Side-chain replacements in a nanobody designed against an archaeal DNA-binding domain protein

The target is an AbrB/MazE/SpoVT family DNA-binding domain-containing protein from Archaea, with the sequence: MNQLKRKVYKRGSSYEVTIPKSLLWNLDIEKKYCIVFKREKNKWKFKFELLKNKKEKIGELWRRVYKRGSSYETTLPLPILFNLDLKKKYFAVFDSDLSIELERGDDK

The starting nanobody, numbered sequentially along its chain like the target, is: QVQLVESGGGLVQAGGSLRLSCAASGFTSSGYTAYWYRQAPGKEREWVAAISTSGDSTEYADSVKGRFTISRDNAKNTVYLQMNSLKPEDTAVYYCYVDGGPEYWGQGTQVTVSA

Structure prediction before any mutation:
């Protein structure tokens, strides 16, 4: 099972994460994408969709993928963050089954 | 400034009904998808129901399907949750969440269902 961890950081009122490049390998980087989050049973799942294809679908939370230098980032929807203790650090864990979860990190 | 205010919670006996309201202020339009979530004591917050911007499409968690109805009145910028046939397991703080690009949570309203 391959897991990719990325630190969750606060930017203003939003929480952001860098998207692991291995998840972006097959995407056309010249196009604009969204990452789409959906709660399925007890897991958060994600997929990538073209921004131009955005349409309303209940239960789907669409967040733009932003290029920032050589990295790609997105904002995590608040429902994924809902039970976080804001005084603690978290990692977003991207799994090979296209699920995402939050893992609390240690304070240093 | 945008605010979401939930109301309508309270104490009710099993088998009873409650109607929750989520009044959205500071929005310039009703162009947001709305959701109800709940958090029971000792449990993580879970999704309950969702409604499209127009109100034409709804979805429910299996545990409430057939008993709860989400609706909205876009003229009043208010989202509702009609809860029927309430069970002690429905005891929770109920939260309104909206996503219209910007996203917001309300502060929650307590629902307590006694046996």
């Amino acid at each position: 099972m391959n897991q990719l961890k990325r630190k969750v950081y606060k930017r203003g009122s939003s929480y952001e994460v860098t998207i692991p490049k291995s998840l972006l390998w097959n995407l056309d980087i010249e196009k604009k994408y969204c990452i789409v989050f959906k709660r399925e049973k007890n897991k958060w799942k994600f997929k990538f969709e073209l921004l131009k294809n955005k349409k309303e679908k209940i239960g789907e939370l669409w967040r733009r993928v932003y290029k920032r230098g050589s990295s790609y980032e997105t904002t995590l929807p608040l429902p994924i963050l809902f039970n976080l203790d804001l005084k603690k650090k978290y990692f977003a864990v991207f799994d090979s089954d296209l699920s995402i979860e939050l893992e609390r990190g240690d304070d240093k | 400034q945008v605010q979401l205010v939930e109301s309508g919670g309270g104490l009710v006996q099993a088998g009873g009904s409650l109607r929750l309201s989520c009044a959205a202020s500071g929005f310039t339009s009703s162009g947001y998808t709305a959701y109800w979530y709940r958090q029971a004591p000792g449990k993580e917050r879970e999704w309950v129901a969702a409604i499209s911007t127009s109100g034409d499409s709804t979805e429910y968690a299996d545990s409430v399907k057939g008993r709860f109805t989400i609706s909205r009145d876009n003229a009043k910028n208010t989202v509702y949750l009609q809860m029927n046939s309430l069970k002690p397991e429905d005891t929770a703080v109920y939260y309104c969440y909206v996503d219209g690009g910007p996203e917001y949570w309300g502060q929650g309203t307590q629902v307590t269902v006694s046996a």

All structures and binding effects described here are model predictions, and experiments might show otherwise.

The first variant combines T53S in CDR2 with P102K in CDR3, and its predicted affinity for the target increases greatly. The starting design has no reliable placement, whereas the binder's Ser53 now hydrogen-bonds to the target's loop residue Glu56 through both backbone and side chain. Lys102 makes no lasting contact, although removing a proline may free CDR3, so neither replacement can take sole credit. This variant becomes the running best.

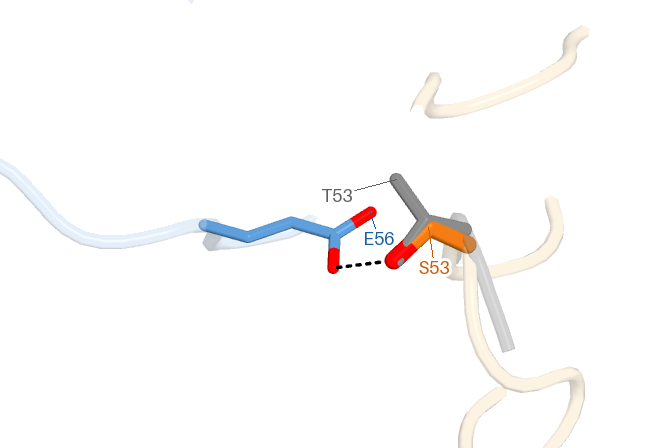
T53S beside the target's Glu56, with the old side chain gray, the new one orange and target residues blue. Dashes in these pictures mark polar contacts in a single prediction; the discussion ignores those that don't recur across predictions.

Predicted affinity after Y35W and S53H stands far below that of the running best. The binder's Tyr35, in CDR1, had rested against the target's Gly59 and hydrogen-bonded to its backbone, while Ser53 held Glu56. The variant has no dependable pose, perhaps because tryptophan lacks the tyrosine hydroxyl, though histidine could also contribute.

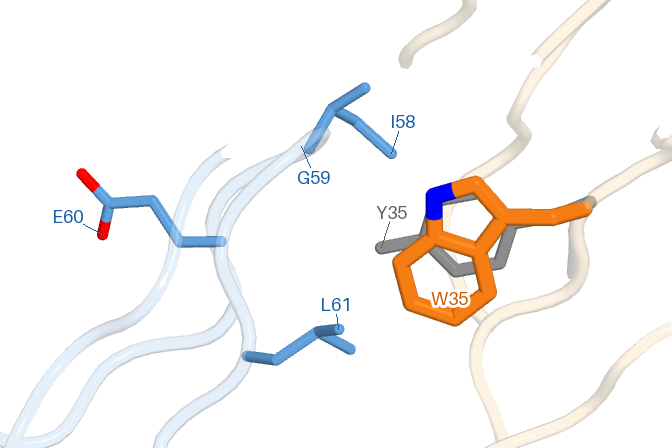
Y35W with target residues Ile58, Gly59, Glu60 and Leu61.

The variant with Y35F, A50P and Y97F is expected to lose much of its affinity. In the running best, Ala50 of CDR2 touches the target's Ile58, and Tyr97 of CDR3 lies against the target's helical Pro79. Phe35 cannot form the hydrogen bond to Gly59, and proline may distort the strand at position 50. Any of the replacements could explain why the binder is no longer reliably placed.

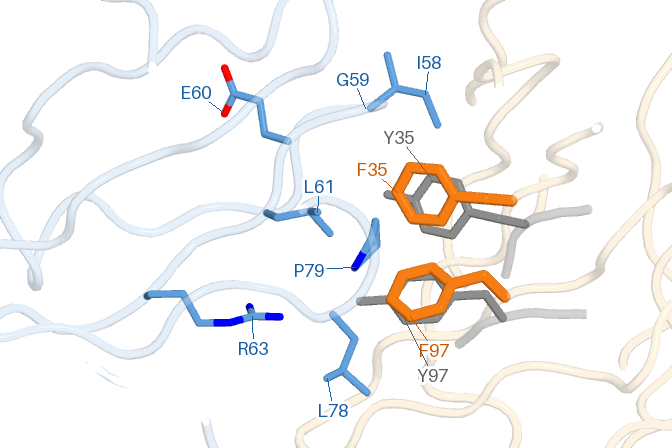
Y35F and Y97F with target residues including Gly59 and Pro79.

The binder bearing T33F, Y35H and A50F is predicted to underperform the running best by a wide margin, and its pose is uncertain. Phe33 removes the CDR1 hydroxyl that bonded to the target's Glu56, His35 may fall short of Gly59, and Phe50 puts a ring where a methyl group met Ile58. All affect the same target loop, and their contributions cannot be separated.

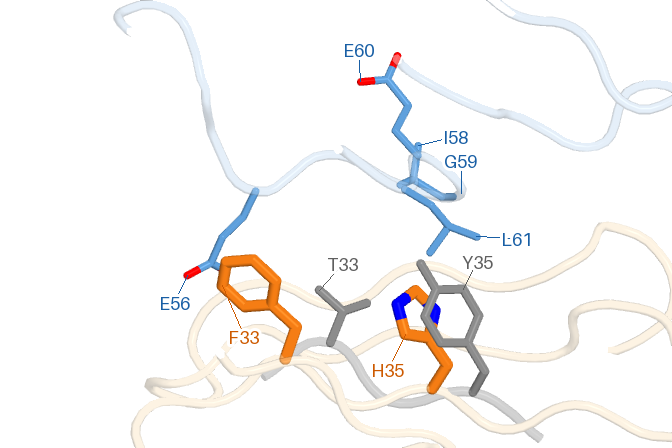
T33F and Y35H with target residues including Glu56, Ile58 and Gly59.

With S54D in CDR2 and G101P and K102R in CDR3, predicted affinity is retained at about the level of the running best. None of these positions contacts the target consistently before or after, which probably explains their tolerance. The binder's Tyr37 gains a contact with the target's Pro79 without evident benefit, and the replacements are not kept.

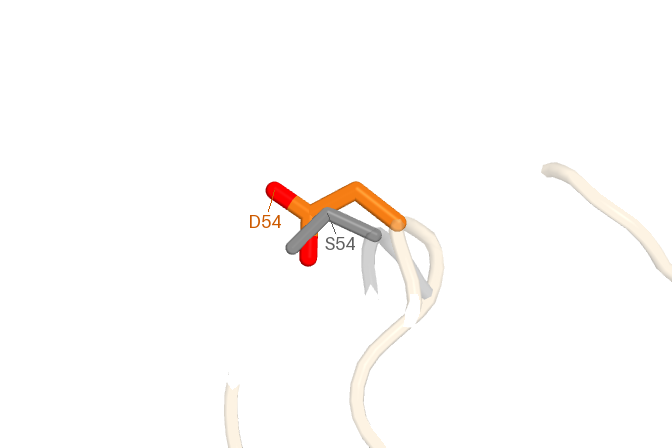
S54D, with no target residue close enough to be drawn.

For the CDR1 variant with G31D and T33R, modelled affinity decreases sharply, and no convincing pose remains. The binder's Gly31 had no persistent contact, but Thr33 hydrogen-bonded to the target's Glu56. Arginine could in principle pair with that glutamate, yet it may be too long for the site. Aspartate could also disturb a loop conformation that glycine allows.

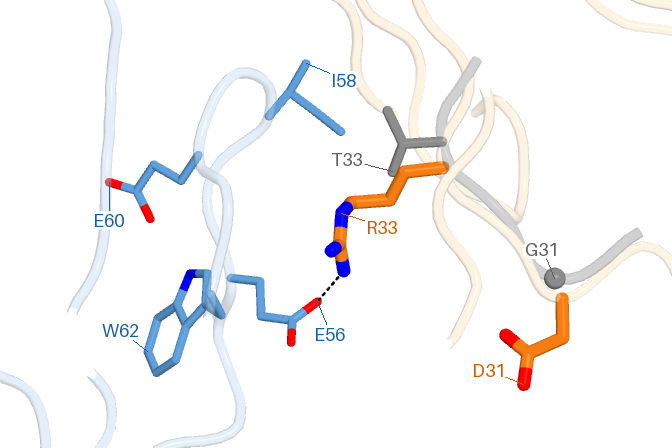
T33R and G31D with target residues Glu56, Ile58, Glu60 and Trp62.

After Y35K, A50I and S52A, computed affinity stands well below that of the running best, with the binder's placement in doubt. Lysine removes the ring that lay against the target's Gly59, while the other replacements alter CDR2 residues that touched its Ile58. Added hydrophobicity might seem suited to an isoleucine, but any benefit is hidden in this combination.

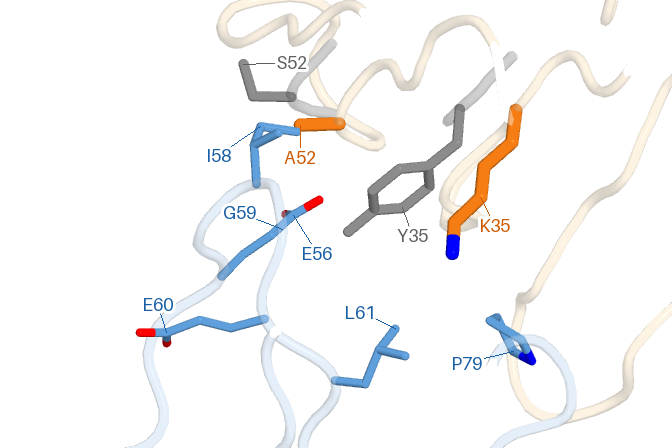
Y35K and S52A with target residues including Ile58 and Gly59.

The CDR3 variant with Y97K and E103I is predicted to lose affinity heavily and has no settled pose. The binder's Glu103 had formed a salt bridge with the target's Arg63, hydrogen-bonded to the backbone of Leu78, and lain against Pro77 and Leu78. Isoleucine can make neither polar interaction, and Lys97 puts a charge where a ring met Pro79. Both changes are plausibly harmful.

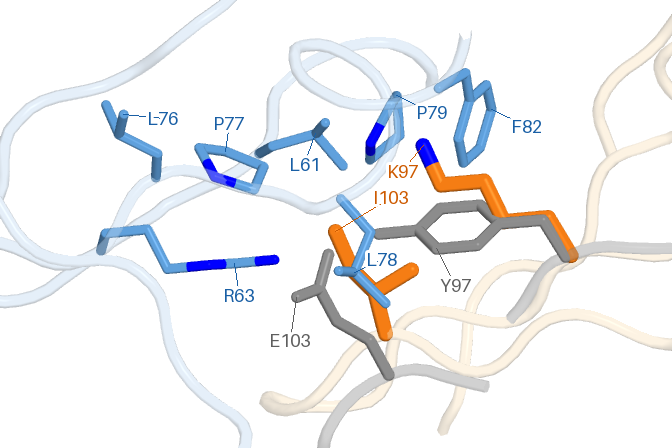
E103I and Y97K laid onto the earlier design's pose, with target residues including Arg63, Leu78 and Pro79.

The binder bearing Y97I alone is predicted to perform far worse than the running best. Tyr97 had covered the target's Pro79, and with isoleucine the binder cannot be placed reliably. Hydrophobicity alone thus seems insufficient, perhaps because a branched side chain lacks the reach and flat face of tyrosine.

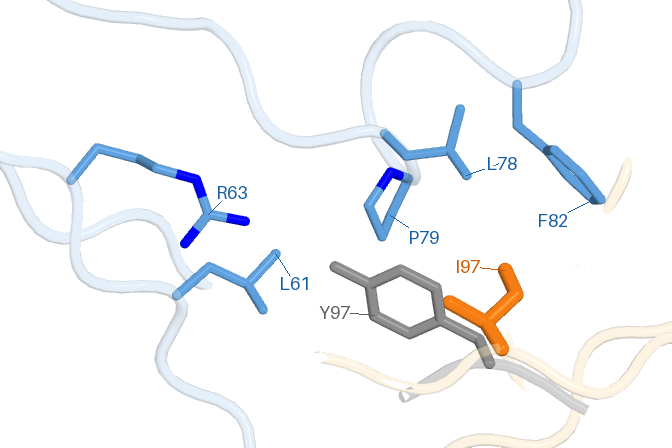
Y97I with target residues including Leu78, Pro79 and Phe82.

With Y97F alone, predicted affinity is diminished versus the running best, though less severely. Phe97 still rests against the target's Pro79, suggesting that the ring supplies much of what this position needs. Elsewhere, the binder's Tyr35 loses its close packing with Gly59. The contacts do not clearly explain why the missing hydroxyl matters, and Tyr97 stays.

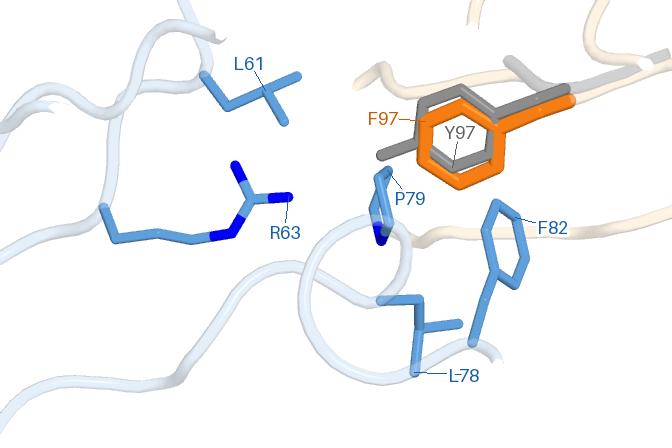
Y97F with target residues including Leu78, Pro79 and Phe82.

For the variant with A50H and E103D, predicted affinity decreases steeply, leaving no trustworthy pose. Histidine brings a bulky polar ring to the site where the binder's Ala50 met the target's Ile58. Aspartate shortens the partner of the target's Arg63 but preserves its charge. Crowding at position 50 is a plausible cause, although this variant does not isolate it.

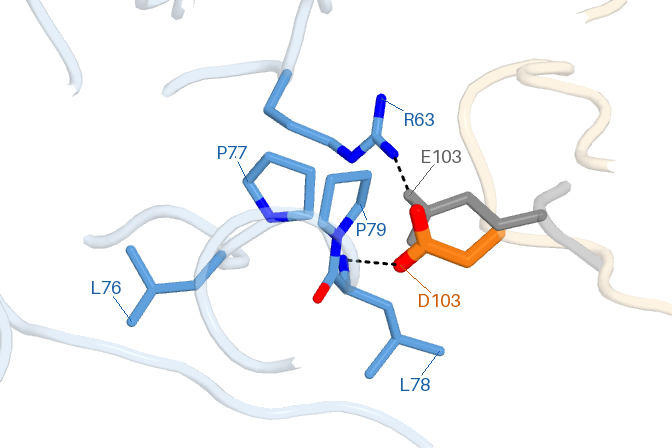
E103D with target residues including Arg63, Pro77 and Leu78.

Modelled affinity after S52T stands above that of the running best. The binder's Ser52 touched the target's Ile58, whereas Thr52 lies against both Ile58 and Glu56. The added methyl group probably fills a little space along this loop while the hydroxyl is preserved. S52T joins T53S and P102K in the running best.

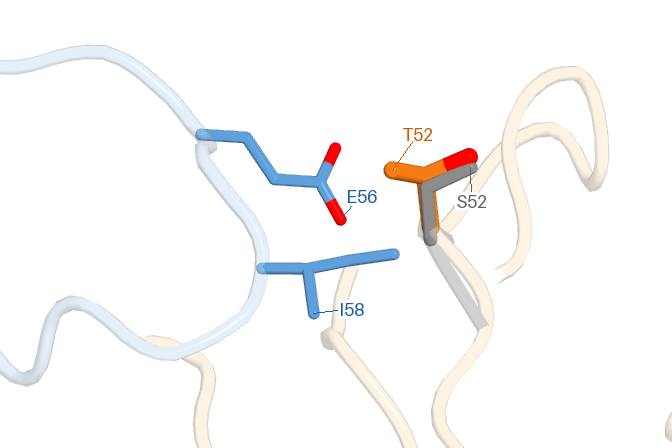
S52T with the target's Glu56 and Ile58.

The S53D variant is expected to lose a great deal of affinity. The binder's Ser53 had hydrogen-bonded to the target's Glu56, and aspartate replaces its hydroxyl with a carboxylate beside that acidic residue. Repulsion between like charges is the likely reason that no reliable pose survives.

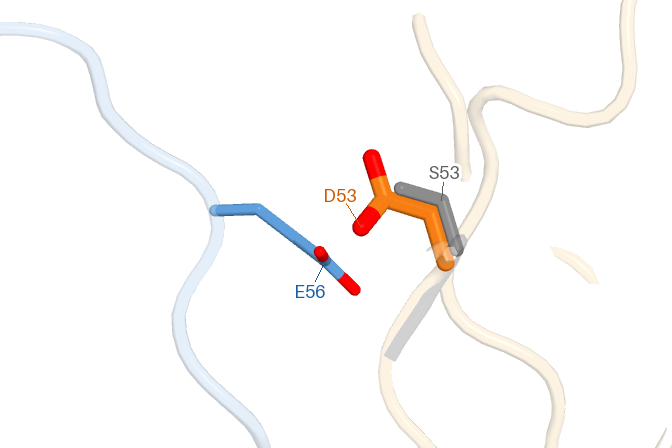
S53D with the target's Glu56.

The binder bearing S30N, G101K and E103D is predicted to outperform the running best. Positions 30 in CDR1 and 101 in CDR3 have no stable contact before or after. The binder's Asp103 keeps the salt bridge to Arg63 and both the backbone hydrogen bond and packing with Leu78, but no longer rests on Pro77. Its framework Gln39 now meets the target's Phe82, while Tyr37 loses that contact and Tyr35 loses its packing with Gly59. These shifts do not single out a cause, but aspartate is evidently tolerated at 103, which casts more suspicion on A50H in the earlier pairing. All three replacements are carried forward.

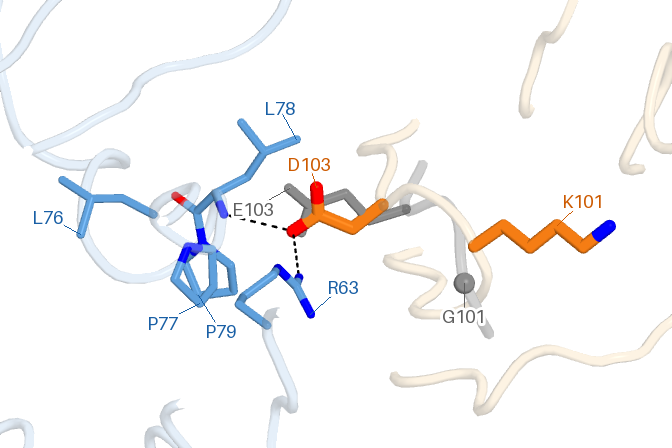
E103D and G101K with target residues including Arg63, Pro77 and Leu78.

With T33N and Y35G, predicted affinity is greatly diminished versus the running best, and the pose becomes uncertain. The binder's Thr33 and Tyr35 had hydrogen-bonded to the target's Glu56 and the backbone of Gly59, respectively. Asparagine can still donate a hydrogen bond, with different geometry, but glycine removes the side chain altogether. CDR1 probably loses its hold on the loop through one or both changes.

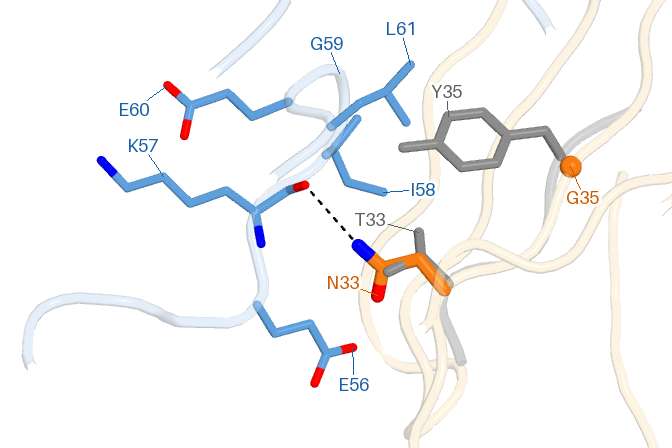
Y35G and T33N with target residues including Glu56, Ile58 and Gly59.

For the variant with Y32F, S57T and D99K, computed affinity decreases drastically, and no secure placement is found. The binder's Tyr32 and Ser57 had only grazed the target's Glu56 and Ile58, respectively. Asp99 in CDR3, by contrast, lay against Leu61 and formed a salt bridge with Arg63, both in a target strand. Charge reversal beside that arginine is the likeliest cause, although it is not tested alone.

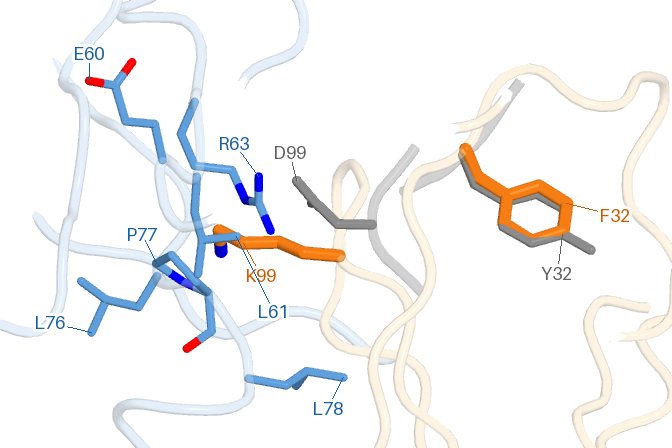
D99K and Y32F laid onto the earlier design's pose, with target residues including Glu60, Leu61 and Arg63.

Predicted affinity after S53R and Y104F stands about level with that of the running best. The binder's Arg53 keeps the backbone hydrogen bond to the target's Glu56 and trades the serine's side-chain bond for packing, without forming a salt bridge. Phe104 in CDR3 only brushes Leu78, as tyrosine did. Position 53 can therefore accommodate a long side chain, and neither replacement is kept.

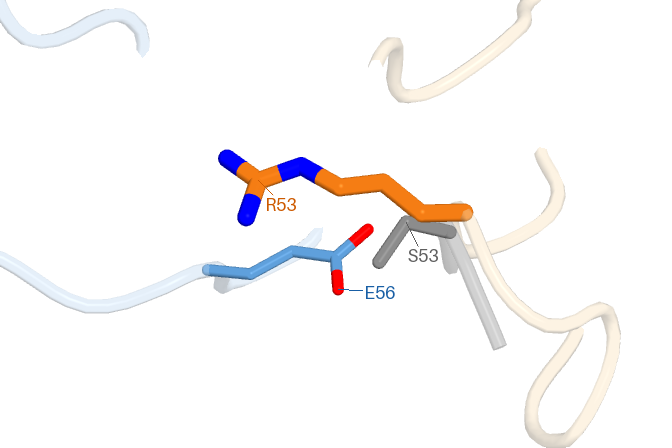
S53R with the target's Glu56.

The best design overall carries S30N, S52T, T53S, G101K, P102K and E103D. It is predicted to bind far better than the start, although its modelled interface is only moderately certain. Its sequence is: QVQLVESGGGLVQAGGSLRLSCAASGFTSNGYTAYWYRQAPGKEREWVAAITSSGDSTEYADSVKGRFTISRDNAKNTVYLQMNSLKPEDTAVYYCYVDGKKDYWGQGTQVTVSA

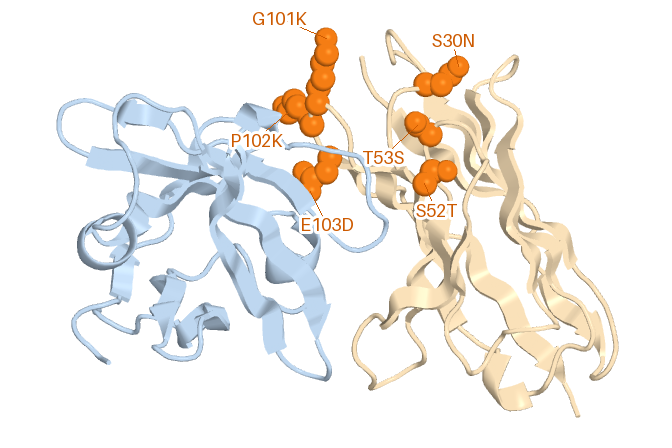
The final complex, with the target pale blue, the binder pale orange and side chains that differ from the start as orange spheres.

Along the target's loop from Glu56 to Gly59, the predictions favor hydrogen-bond donors and close packing. The binder's Thr33 and Ser53 bond to Glu56, Tyr35 bonds to the backbone of Gly59, and Ala50, Thr52 and Glu59 flank Ile58. Threonine is preferred to serine at 52, while 53 tolerates arginine but should not be acidic. Every variant altering 33, 35 or 50 is predicted to bind much worse, so these residues are best retained, though none is tested alone.

At the target's Arg63, the predictions favor acidic side chains at binder positions 99 and 103, the latter also bonding to the backbone of Leu78, and they disfavor variants that remove either charge. The helix bearing Leu78, Pro79 and Phe82 is best met by aromatic residues, with tyrosine at 97 preferred to phenylalanine and especially to isoleucine. The framework completes this patch, with Trp105 covering those helical residues, Gln39 and Arg45 against Phe82, and Glu44 against Asn83. Binder positions 30, 54, 101, 102 and 104 appear more permissive, although Lys102 hydrogen-bonds to the target's Ser13 in the final model.